Biochemist: The target is a STAS domain-containing protein from Pseudoalteromonas, possibly just one domain of it, and the binder is a nanobody.

The target sequence: MSECFKFPAELTIYEVQDVHTELIAFLAGKTEVALDLSLVEELDSAGIQLAIWLVNYCRNTGVQIGTLALSDLLTARLSLLNVALTDPTTSEP

The starting nanobody: EVQLVESGGGVVQPGRSLRLSCAASGFLVYWARMHWVRQAPGKGLEWIGNIKRKGKTSYNPSLKSLVTISRDDSTNTLYLQMNSLRAEDTAIYYCARSRRRGGDEIIAYWGKGTLVTVSS

Predicted starting complex, target first:
């Protein structure tokens, strides 16, 4: 059973610093995690930058995202921006 | 959808204590800034206090010794403990969630309220 990090409903400039701090602590020493973004209903450019940071952080530290739950908002936004949050383990050729 | 449902109101004798509950759905109270607000008959809204991340609380100075706000993150529930109730504590009690918008904190979501009547 991988440990699960649950995100706030607003992922904006007002939340990203706190979420980043908690993510660093949550990811430390782990090899596989679950991420639950299913309740995220508001996202701004700071939230998108946090998501990009998270993908890169997991790649650079070897943390596997075993389960990823997205809200409808995030599914739509990530598809439009072609961000690889939903498939971080398929980056190899 | 965000929903806030208060419960635990009713008729109570002066001097007694009462605990109100607010069941939240559609968001995690862990991340939220949550408030209790009351409205006595014919009066305006009176802020009671709030609870923020890491359990930090702030209270209306006039009520601070009489109330305690807490939450249970595992049940996603907010609580208001009121002690030494007086007739002037008769009011509709609301739980509410605030958010930051354009640098301002606003109360964006309200419950429907629960009536507390303190009868002497």
């Amino acid at each position: 059973m991988s440990e699960c990090f649950k995100f706030p409903a607003e992922l904006t400039i007002y939340e990203v610093q706190d979420v980043h701090t908690e993510l660093i602590a949550f990811l430390a020493g782990k090899t596989e995690v679950a991420l639950d973004l299913s309740l995220v209903e508001e996202l701004d450019s700071a939230g998108i930058q946090l998501a990009i940071w998270l993908v890169n952080y997991c790649r650079n530290t070897g943390v596997q995202i075993g389960t990823l739950a997205l809200s409808d908002l995030l599914t739509a936004r990530l598809s439009l921006l072609n961000v690889a949050l939903t498939d971080p383990t398929t980056s190899e050729p | 959808e965000v929903q806030l449902v208060e419960s635990g109101g009713g008729v109570v004798q002066p001097g007694r204590s009462l605990r109100l509950s607010c069941a939240a759905s559609g968001f995690l109270v862990y991340w939220a800034r949550m408030h209790w607000v009351r409205q006595a008959p014919g009066k305006g809204l009176e802020w009671i206090g709030n609870i923020k991340r890491k359990g930090k609380t702030s209270y209306n100075p006039s009520l601070k010794s009489l109330v305690t706000i807490s939450r249970d993150d595992s049940t996603n529930t907010l609580y208001l403990q009121m002690n030494s109730l007086r007739a002037e504590d008769t009011a509709i009690y609301y739980c509410a969630r605030s958010r930051r918008r354009g640098g301002d904190e606003i109360i964006a979501y309200w419950g429907k309220g629960t009536l507390v009547t303190v009868s002497s």

What is the site like?

Structural biologist: Every structure and outcome here is a computational estimate, with no measurement behind it. The target offers Phe5, Lys6, Phe7, Glu10 and Asp36 on strands, helical Asp18, Val19 and Glu22, and Pro8, Ala9, Tyr14, Leu39, Glu41 and Glu42 in loops, so the site mixes hydrophobic and acidic surface. Numbering runs sequentially along each chain, without an antibody scheme.

Biochemist: Each round is compared with the reference, the best design so far. We begin with L28W/W31L/R99K. In the binder's CDR1 loop, Leu28 rests on target Lys6 and Leu39, while Trp31 lies against target Phe5, Phe7, Pro8, Val19 and Glu22 and hydrogen-bonds to the Lys6 backbone. In CDR3, Arg99 forms salt bridges with target Glu10 and Glu42. What happens?

Structural biologist: The modelled interaction gets much weaker, and the nanobody has no reliable placement. Losing the broadly engaged tryptophan is a plausible cause, but this round cannot separate the replacements.

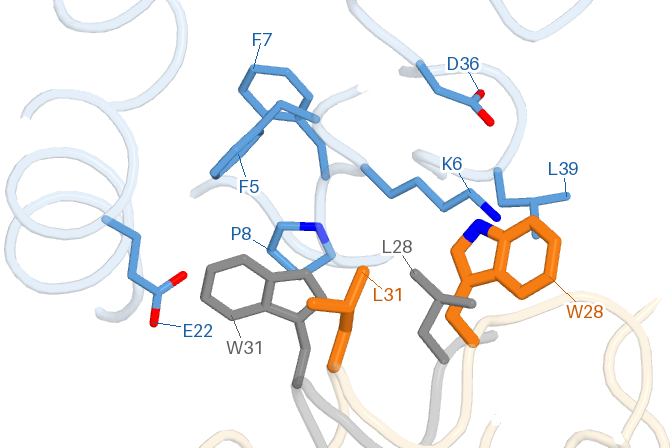
Binder replacements W31L and L28W near target Phe5, Lys6, Pro8 and Leu39, with old side chains gray, new ones orange and target residues blue. In every panel, a dashed line is a polar contact in that particular model; only those that persist from model to model count as bonds in the text.

Biochemist: What about R99A alone, replacing the arginine that pairs with target Glu10 and Glu42?

Structural biologist: It weakens the predicted interaction. Alanine only grazes Glu10, and the likely cost is the lost positive charge between those carboxylates.

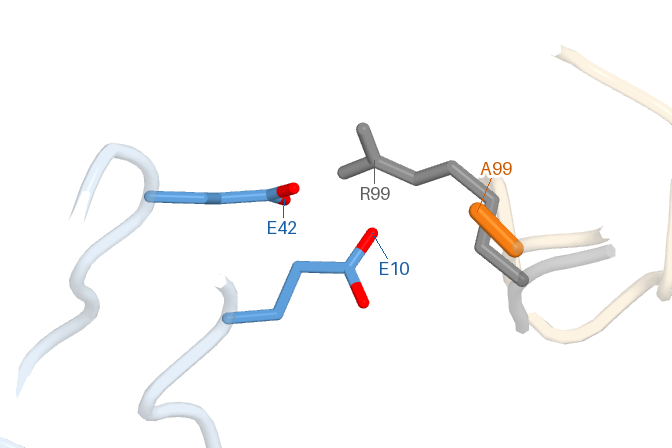
Binder replacement R99A beside target Glu10 and Glu42.

Biochemist: G102R changes a CDR3 glycine that just brushes target Tyr14. How does it fare?

Structural biologist: The modelled interaction is essentially unchanged, so glycine stays. Arginine also just brushes Tyr14, and its charge apparently finds no partner.

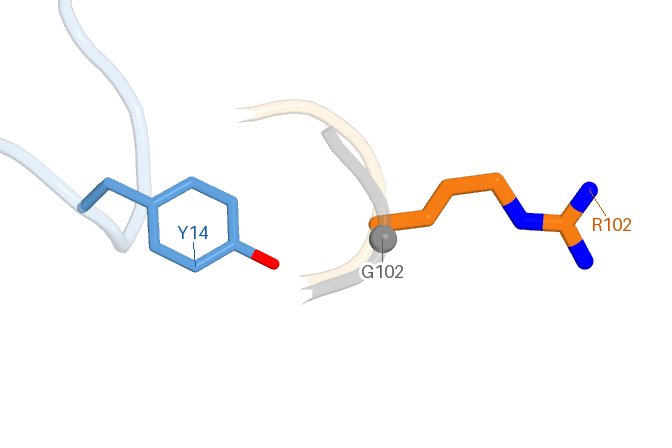
Binder replacement G102R near target Tyr14.

Biochemist: And W31M, at the tryptophan lying on the target patch around Phe5, Pro8 and Val19?

Structural biologist: Predicted binding is much weaker, with no trustworthy pose to inspect. Methionine is hydrophobic, but it has neither the broad, rigid ring nor the NH that can bond to the target's Lys6 backbone. Greasiness alone seems insufficient.

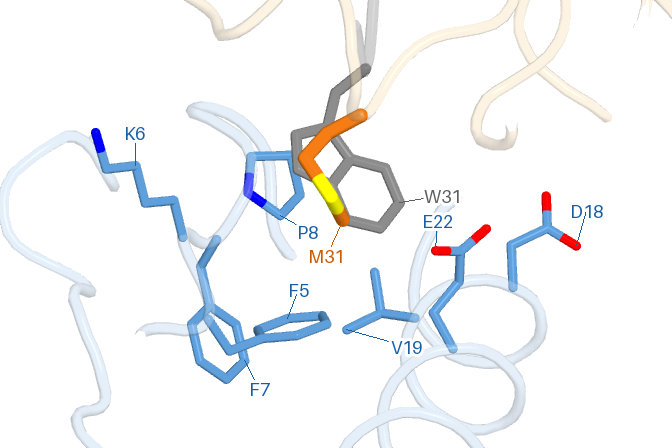
Binder replacement W31M among target Phe5, Lys6, Phe7, Pro8, Val19 and Glu22.

Biochemist: W31Y puts tyrosine in place of that tryptophan, on the same patch. What follows?

Structural biologist: Again the modelled interaction gets far weaker, and the placement is uncertain. Tyrosine is aromatic and can donate a hydrogen bond, but its ring is smaller and its donor sits elsewhere. I infer that the patch suits tryptophan's particular shape.

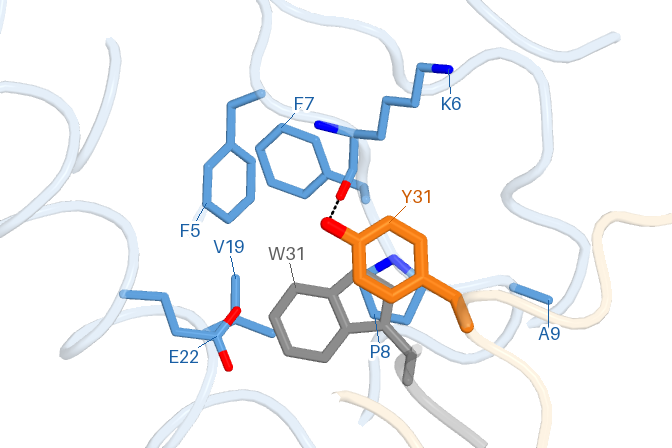
Binder replacement W31Y among target Phe5, Lys6, Phe7, Pro8, Val19 and Glu22.

Biochemist: R97L/R99Y changes CDR3, where Arg97 forms a salt bridge with target Glu10, and Arg99 with Glu10 and Glu42. The result?

Structural biologist: A much weaker modelled interaction, without a dependable pose. Neither new side chain is charged, so those glutamates presumably lose their partners, though I cannot divide the effect between the replacements.

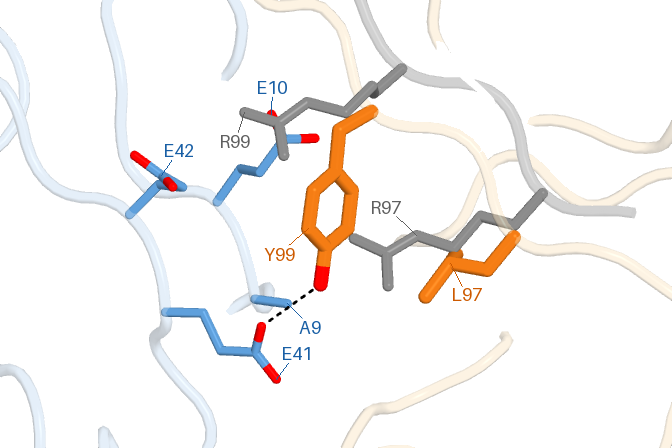
Binder replacements R97L and R99Y near target Glu10, Glu41 and Glu42.

Biochemist: Still on the starting design, what does L28F do to the CDR1 contact with target Lys6 and Leu39?

Structural biologist: The modelled interaction gets stronger, and this becomes the reference. Phe28 keeps those contacts and also reaches target Asp36, perhaps because its ring covers more surface. Elsewhere, binder Arg53 gains packing against target Glu22, and binder Arg99 against Glu10, so the benefit may not be purely local.

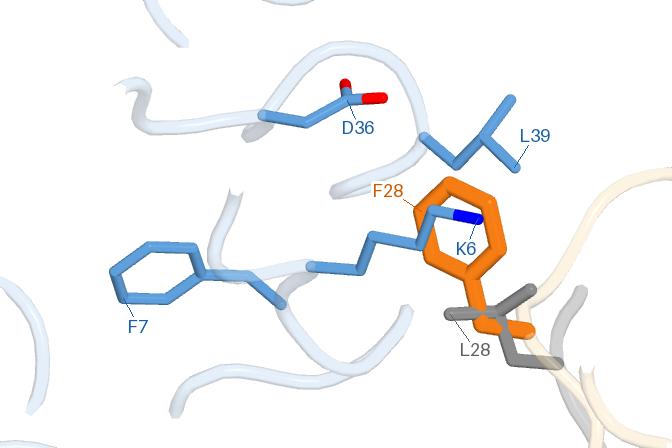
Binder replacement L28F beside target Lys6, Phe7, Asp36 and Leu39.

Biochemist: Next door, binder Phe27 only skims target Ala9 and Leu39. What about F27L?

Structural biologist: Predicted binding weakens, so Phe27 stays. Leucine skims the same residues, and the contacts do not explain the loss. The ring might help shape CDR1.

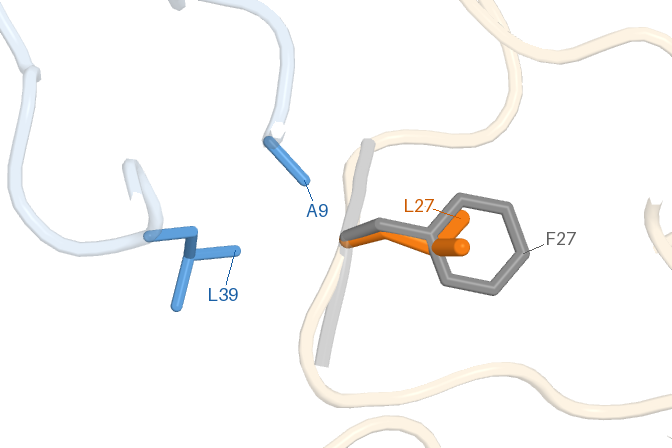
Binder replacement F27L near target Ala9 and Leu39.

Biochemist: Now R97K/R100H, both in CDR3. Arg97 pairs with target Glu10, and Arg100 makes only glancing contact with target Tyr14 in this reference. How does that go?

Structural biologist: Together they strengthen the modelled interaction, and both are carried forward. Lys97 keeps the salt bridge, and His100 settles against Tyr14. Binder Arg99 loses its packing and salt bridge with Glu10 but still pairs with target Glu42. Closer contact with the tyrosine may help, although neither replacement is isolated here.

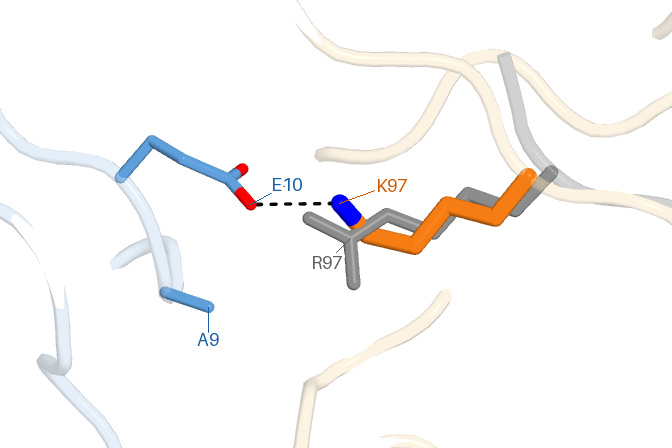
Binder replacement R97K beside target Ala9 and Glu10.

Biochemist: K97N/H100N replaces that lysine at target Glu10 and that histidine on target Tyr14. What is predicted?

Structural biologist: The modelled interaction becomes much weaker. Neither asparagine holds a lasting target contact, binder Gly103 loses its backbone hydrogen bond to Tyr14, and binder Trp31 loses a contact with target Asp18. Binder Arg99 regains Glu10 and binder Arg101 pairs with target Glu42, evidently without compensating. Short, neutral side chains may be unable to hold this loop in position.

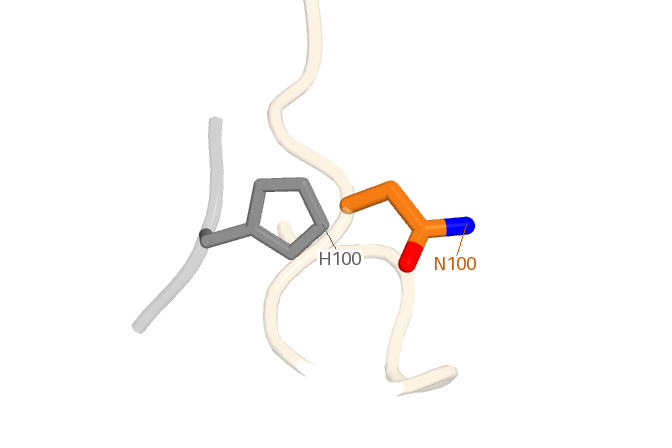
Binder replacement H100N, with the old binder laid onto the new pose and no target residue close enough to draw.

Biochemist: Consider R53Y/K56I/R99K. In CDR2, Arg53 lies against target Asp18 and Glu22 and forms salt bridges with them, while Lys56 has no consistent contact. Binder Arg99 pairs with target Glu42. What happens?

Structural biologist: The modelled interaction gets stronger, making this the reference. Tyr53 still lies against Asp18 and Glu22, trading the salt bridges for a hydrogen bond to Glu22. Ile56 has no consistent contact either. Lys99 keeps the Glu42 bridge and leans on target Glu10, while binder Trp31 loses its packing with target Phe7. A polar ring may suit the helix better than a flexible charge, but this round supports only the combination.

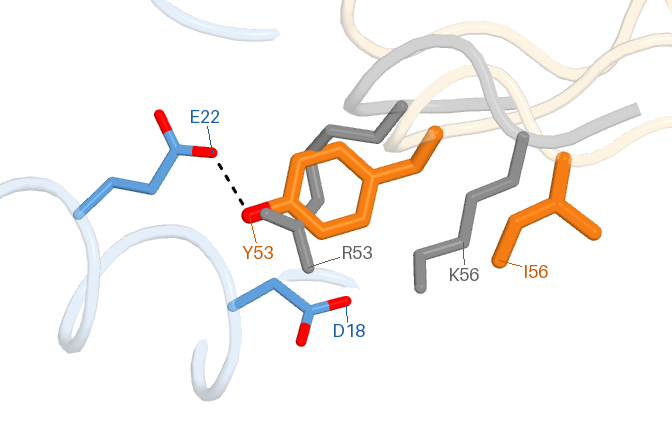
Binder replacements R53Y and K56I, shown with target Asp18 and Glu22.

Biochemist: How about Y53R/K99R/H100R? On the target, these positions currently meet Asp18 and Glu22, Glu10 and Glu42, and Tyr14, respectively.

Structural biologist: That gives a weaker predicted interaction. Arg53 restores its salt bridges, Arg99 keeps Glu42 but lacks the Glu10 packing, and Arg100 rests on Tyr14. Binder Phe28 and Trp31 regain target Asp36 and Phe7. Extra salt bridges need not help, possibly because burying charged groups costs them their water.

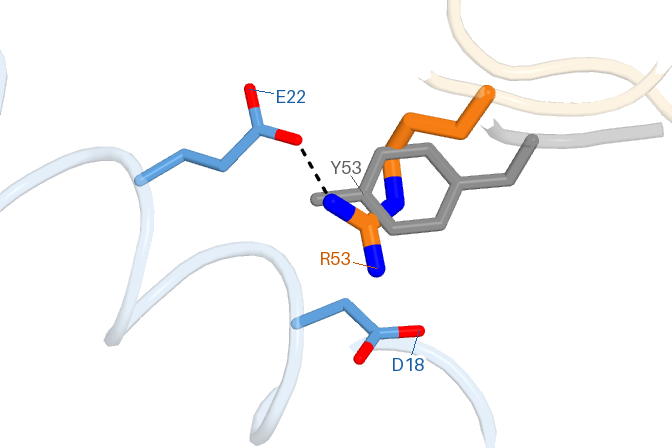
Binder replacement Y53R beside target Asp18 and Glu22.

Biochemist: F28L/H100R changes the phenylalanine on target Lys6 and Leu39 and the histidine on target Tyr14. Where does that land?

Structural biologist: About level in predicted strength, so the reference stands. Leu28 keeps the same neighbors. Arg100 lies against Tyr14 and hydrogen-bonds to its backbone, and the backbone of binder Gly102 gains a bond to Tyr14 too. Both replacements seem able to fill the existing roles.

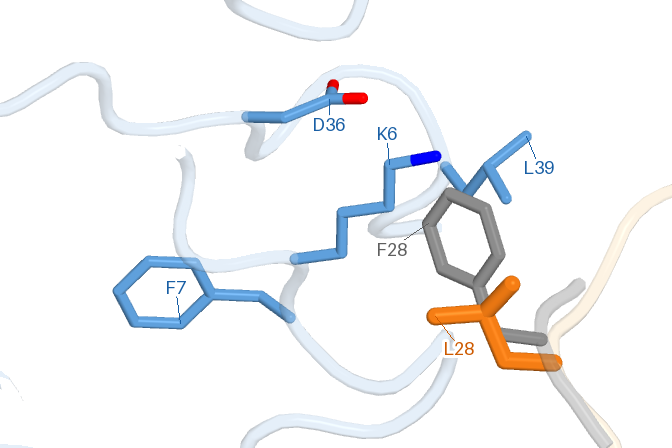
Binder replacement F28L near target Lys6, Phe7, Asp36 and Leu39.

Biochemist: And F27W/W31Y/H100Y? Binder Phe27 skims target Ala9 and Leu39, and His100 sits on target Tyr14. Trp31 now covers target Phe5, Pro8, Asp18, Val19 and Glu22 and bonds to the Lys6 backbone.

Structural biologist: The modelled interaction weakens sharply, leaving no credible pose. W31Y alone did likewise earlier, so it could account for this, and we learn little about the other replacements.

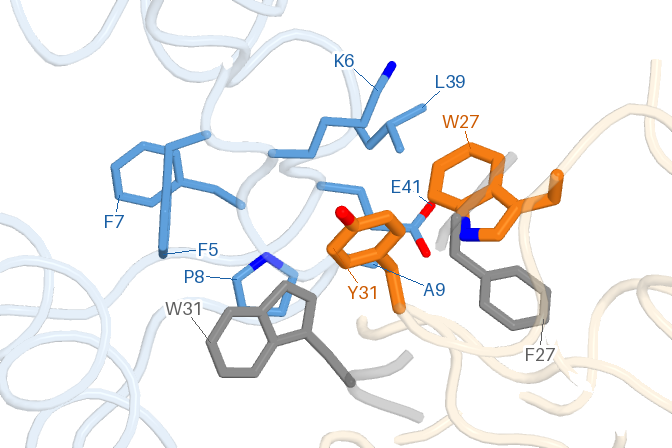
Binder replacements W31Y and F27W near target Phe5, Lys6, Pro8, Ala9 and Leu39.

Biochemist: What does F28L do by itself, at the contact with target Lys6 and Leu39?

Structural biologist: Predicted binding holds steady, and Phe28 is retained. Leucine touches the same residues. Phenylalanine's earlier advantage apparently depends on the rest of the design; in this reference it no longer packs against target Asp36.

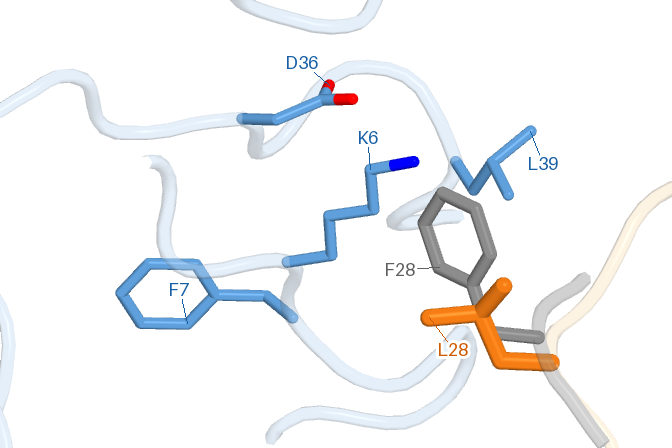
Binder replacement F28L beside target Lys6, Phe7, Asp36 and Leu39.

Biochemist: G102A adds a methyl group to the CDR3 glycine that brushes target Tyr14. The outcome?

Structural biologist: Little changes in the modelled strength, and the reference stays. Alanine still just brushes Tyr14, while binder Phe28 regains target Asp36. As with arginine here, the side chain seems peripheral.

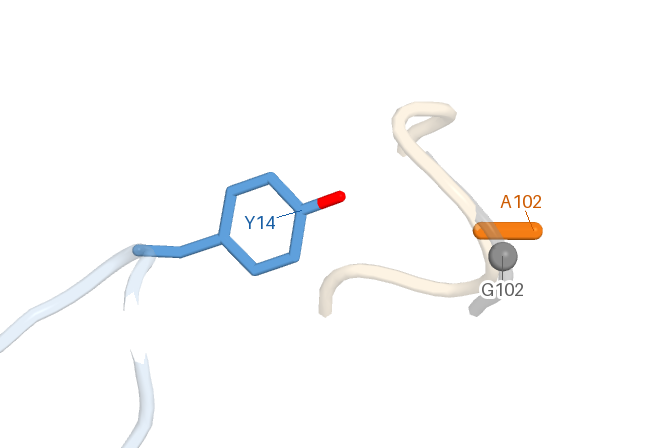
Binder replacement G102A near target Tyr14.

Biochemist: Take F28L/Y53R/H100R, with binder Phe28 on target Lys6 and Leu39, Tyr53 on target Asp18 and Glu22, and His100 on target Tyr14. What then?

Structural biologist: The modelled interaction gets weaker. Leu28 and Arg100 keep those contacts. Arg53 forms salt bridges with both acids but packs only against Asp18, and binder Trp31 trades target Asp18 for Phe7. Since F28L/H100R was neutral, the comparison points to Y53R, suggesting that tyrosine's ring and hydroxyl fit this helix better.

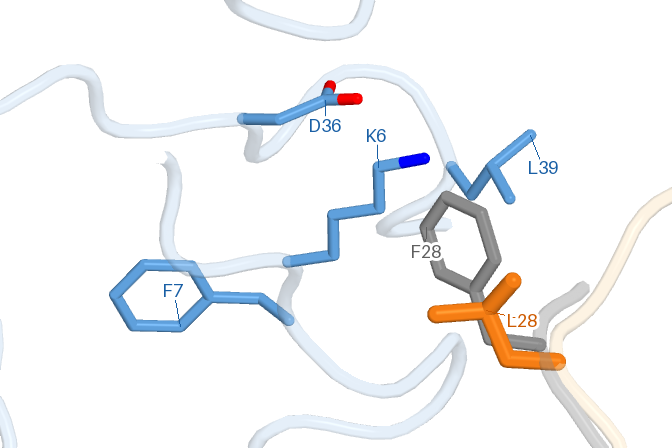
Binder replacement F28L with target Lys6, Phe7, Asp36 and Leu39.

Biochemist: In CDR3, Gly103 hydrogen-bonds through its backbone to target Tyr14. What about G103Q?

Structural biologist: The predicted interaction is about as strong as before, so glycine remains. Gln103 keeps the bond, and binder Gly102 adds its own backbone bond to Tyr14. A main-chain contact can probably survive a new side chain if there is room.

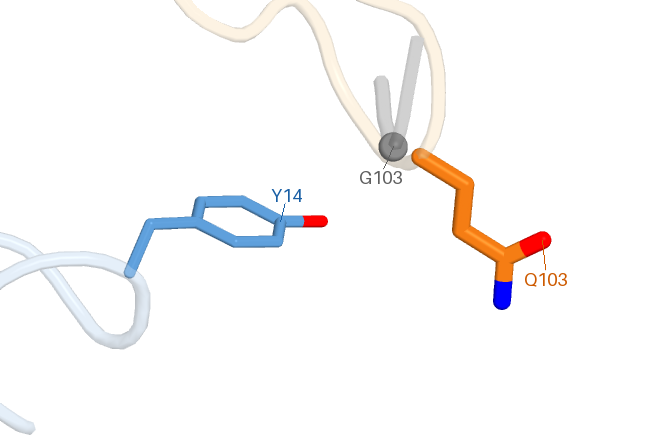
Binder replacement G103Q beside target Tyr14.

Biochemist: Which design comes out best overall?

Structural biologist: The one carrying L28F/R53Y/K56I/R97K/R99K/R100H. Its modelled interaction is far stronger than the starting design's, and its interface is confidently predicted.

Its sequence: EVQLVESGGGVVQPGRSLRLSCAASGFFVYWARMHWVRQAPGKGLEWIGNIKYKGITSYNPSLKSLVTISRDDSTNTLYLQMNSLRAEDTAIYYCAKSKHRGGDEIIAYWGKGTLVTVSS

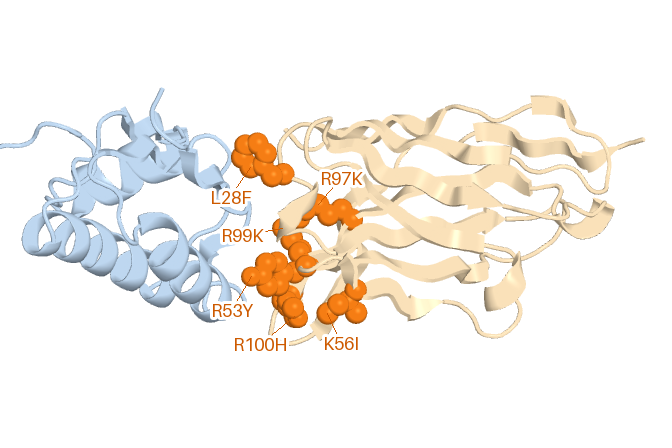
The whole final complex, with the target pale blue, the binder pale orange and side chains that differ from the start as orange spheres.

Biochemist: So what does this target want from a binder?

Structural biologist: The predictions most clearly favor tryptophan at binder position 31, covering the target's Phe5, Pro8 and Val19 patch and bonding to the Lys6 backbone. At the target's helical Asp18 and Glu22, they prefer binder Tyr53 to arginine. Binder Tyr30 also hydrogen-bonds to Glu22, though it is never varied.

In CDR3, they favor positive side chains at 97 and 99, both lysine in the best design, facing target Glu10 and Glu42, with histidine or arginine at 100 against target Tyr14. In CDR1, phenylalanine does better than leucine at 27, while either serves at 28 in the later design. Positions 102 and 103 tolerate the replacements tried, and Ile56 has no demonstrated role.

The predictions argue against replacing Trp31, even with tyrosine, against stripping the charge from 99 or putting asparagines at both 97 and 100, and against assuming that every acidic patch is best met with an arginine.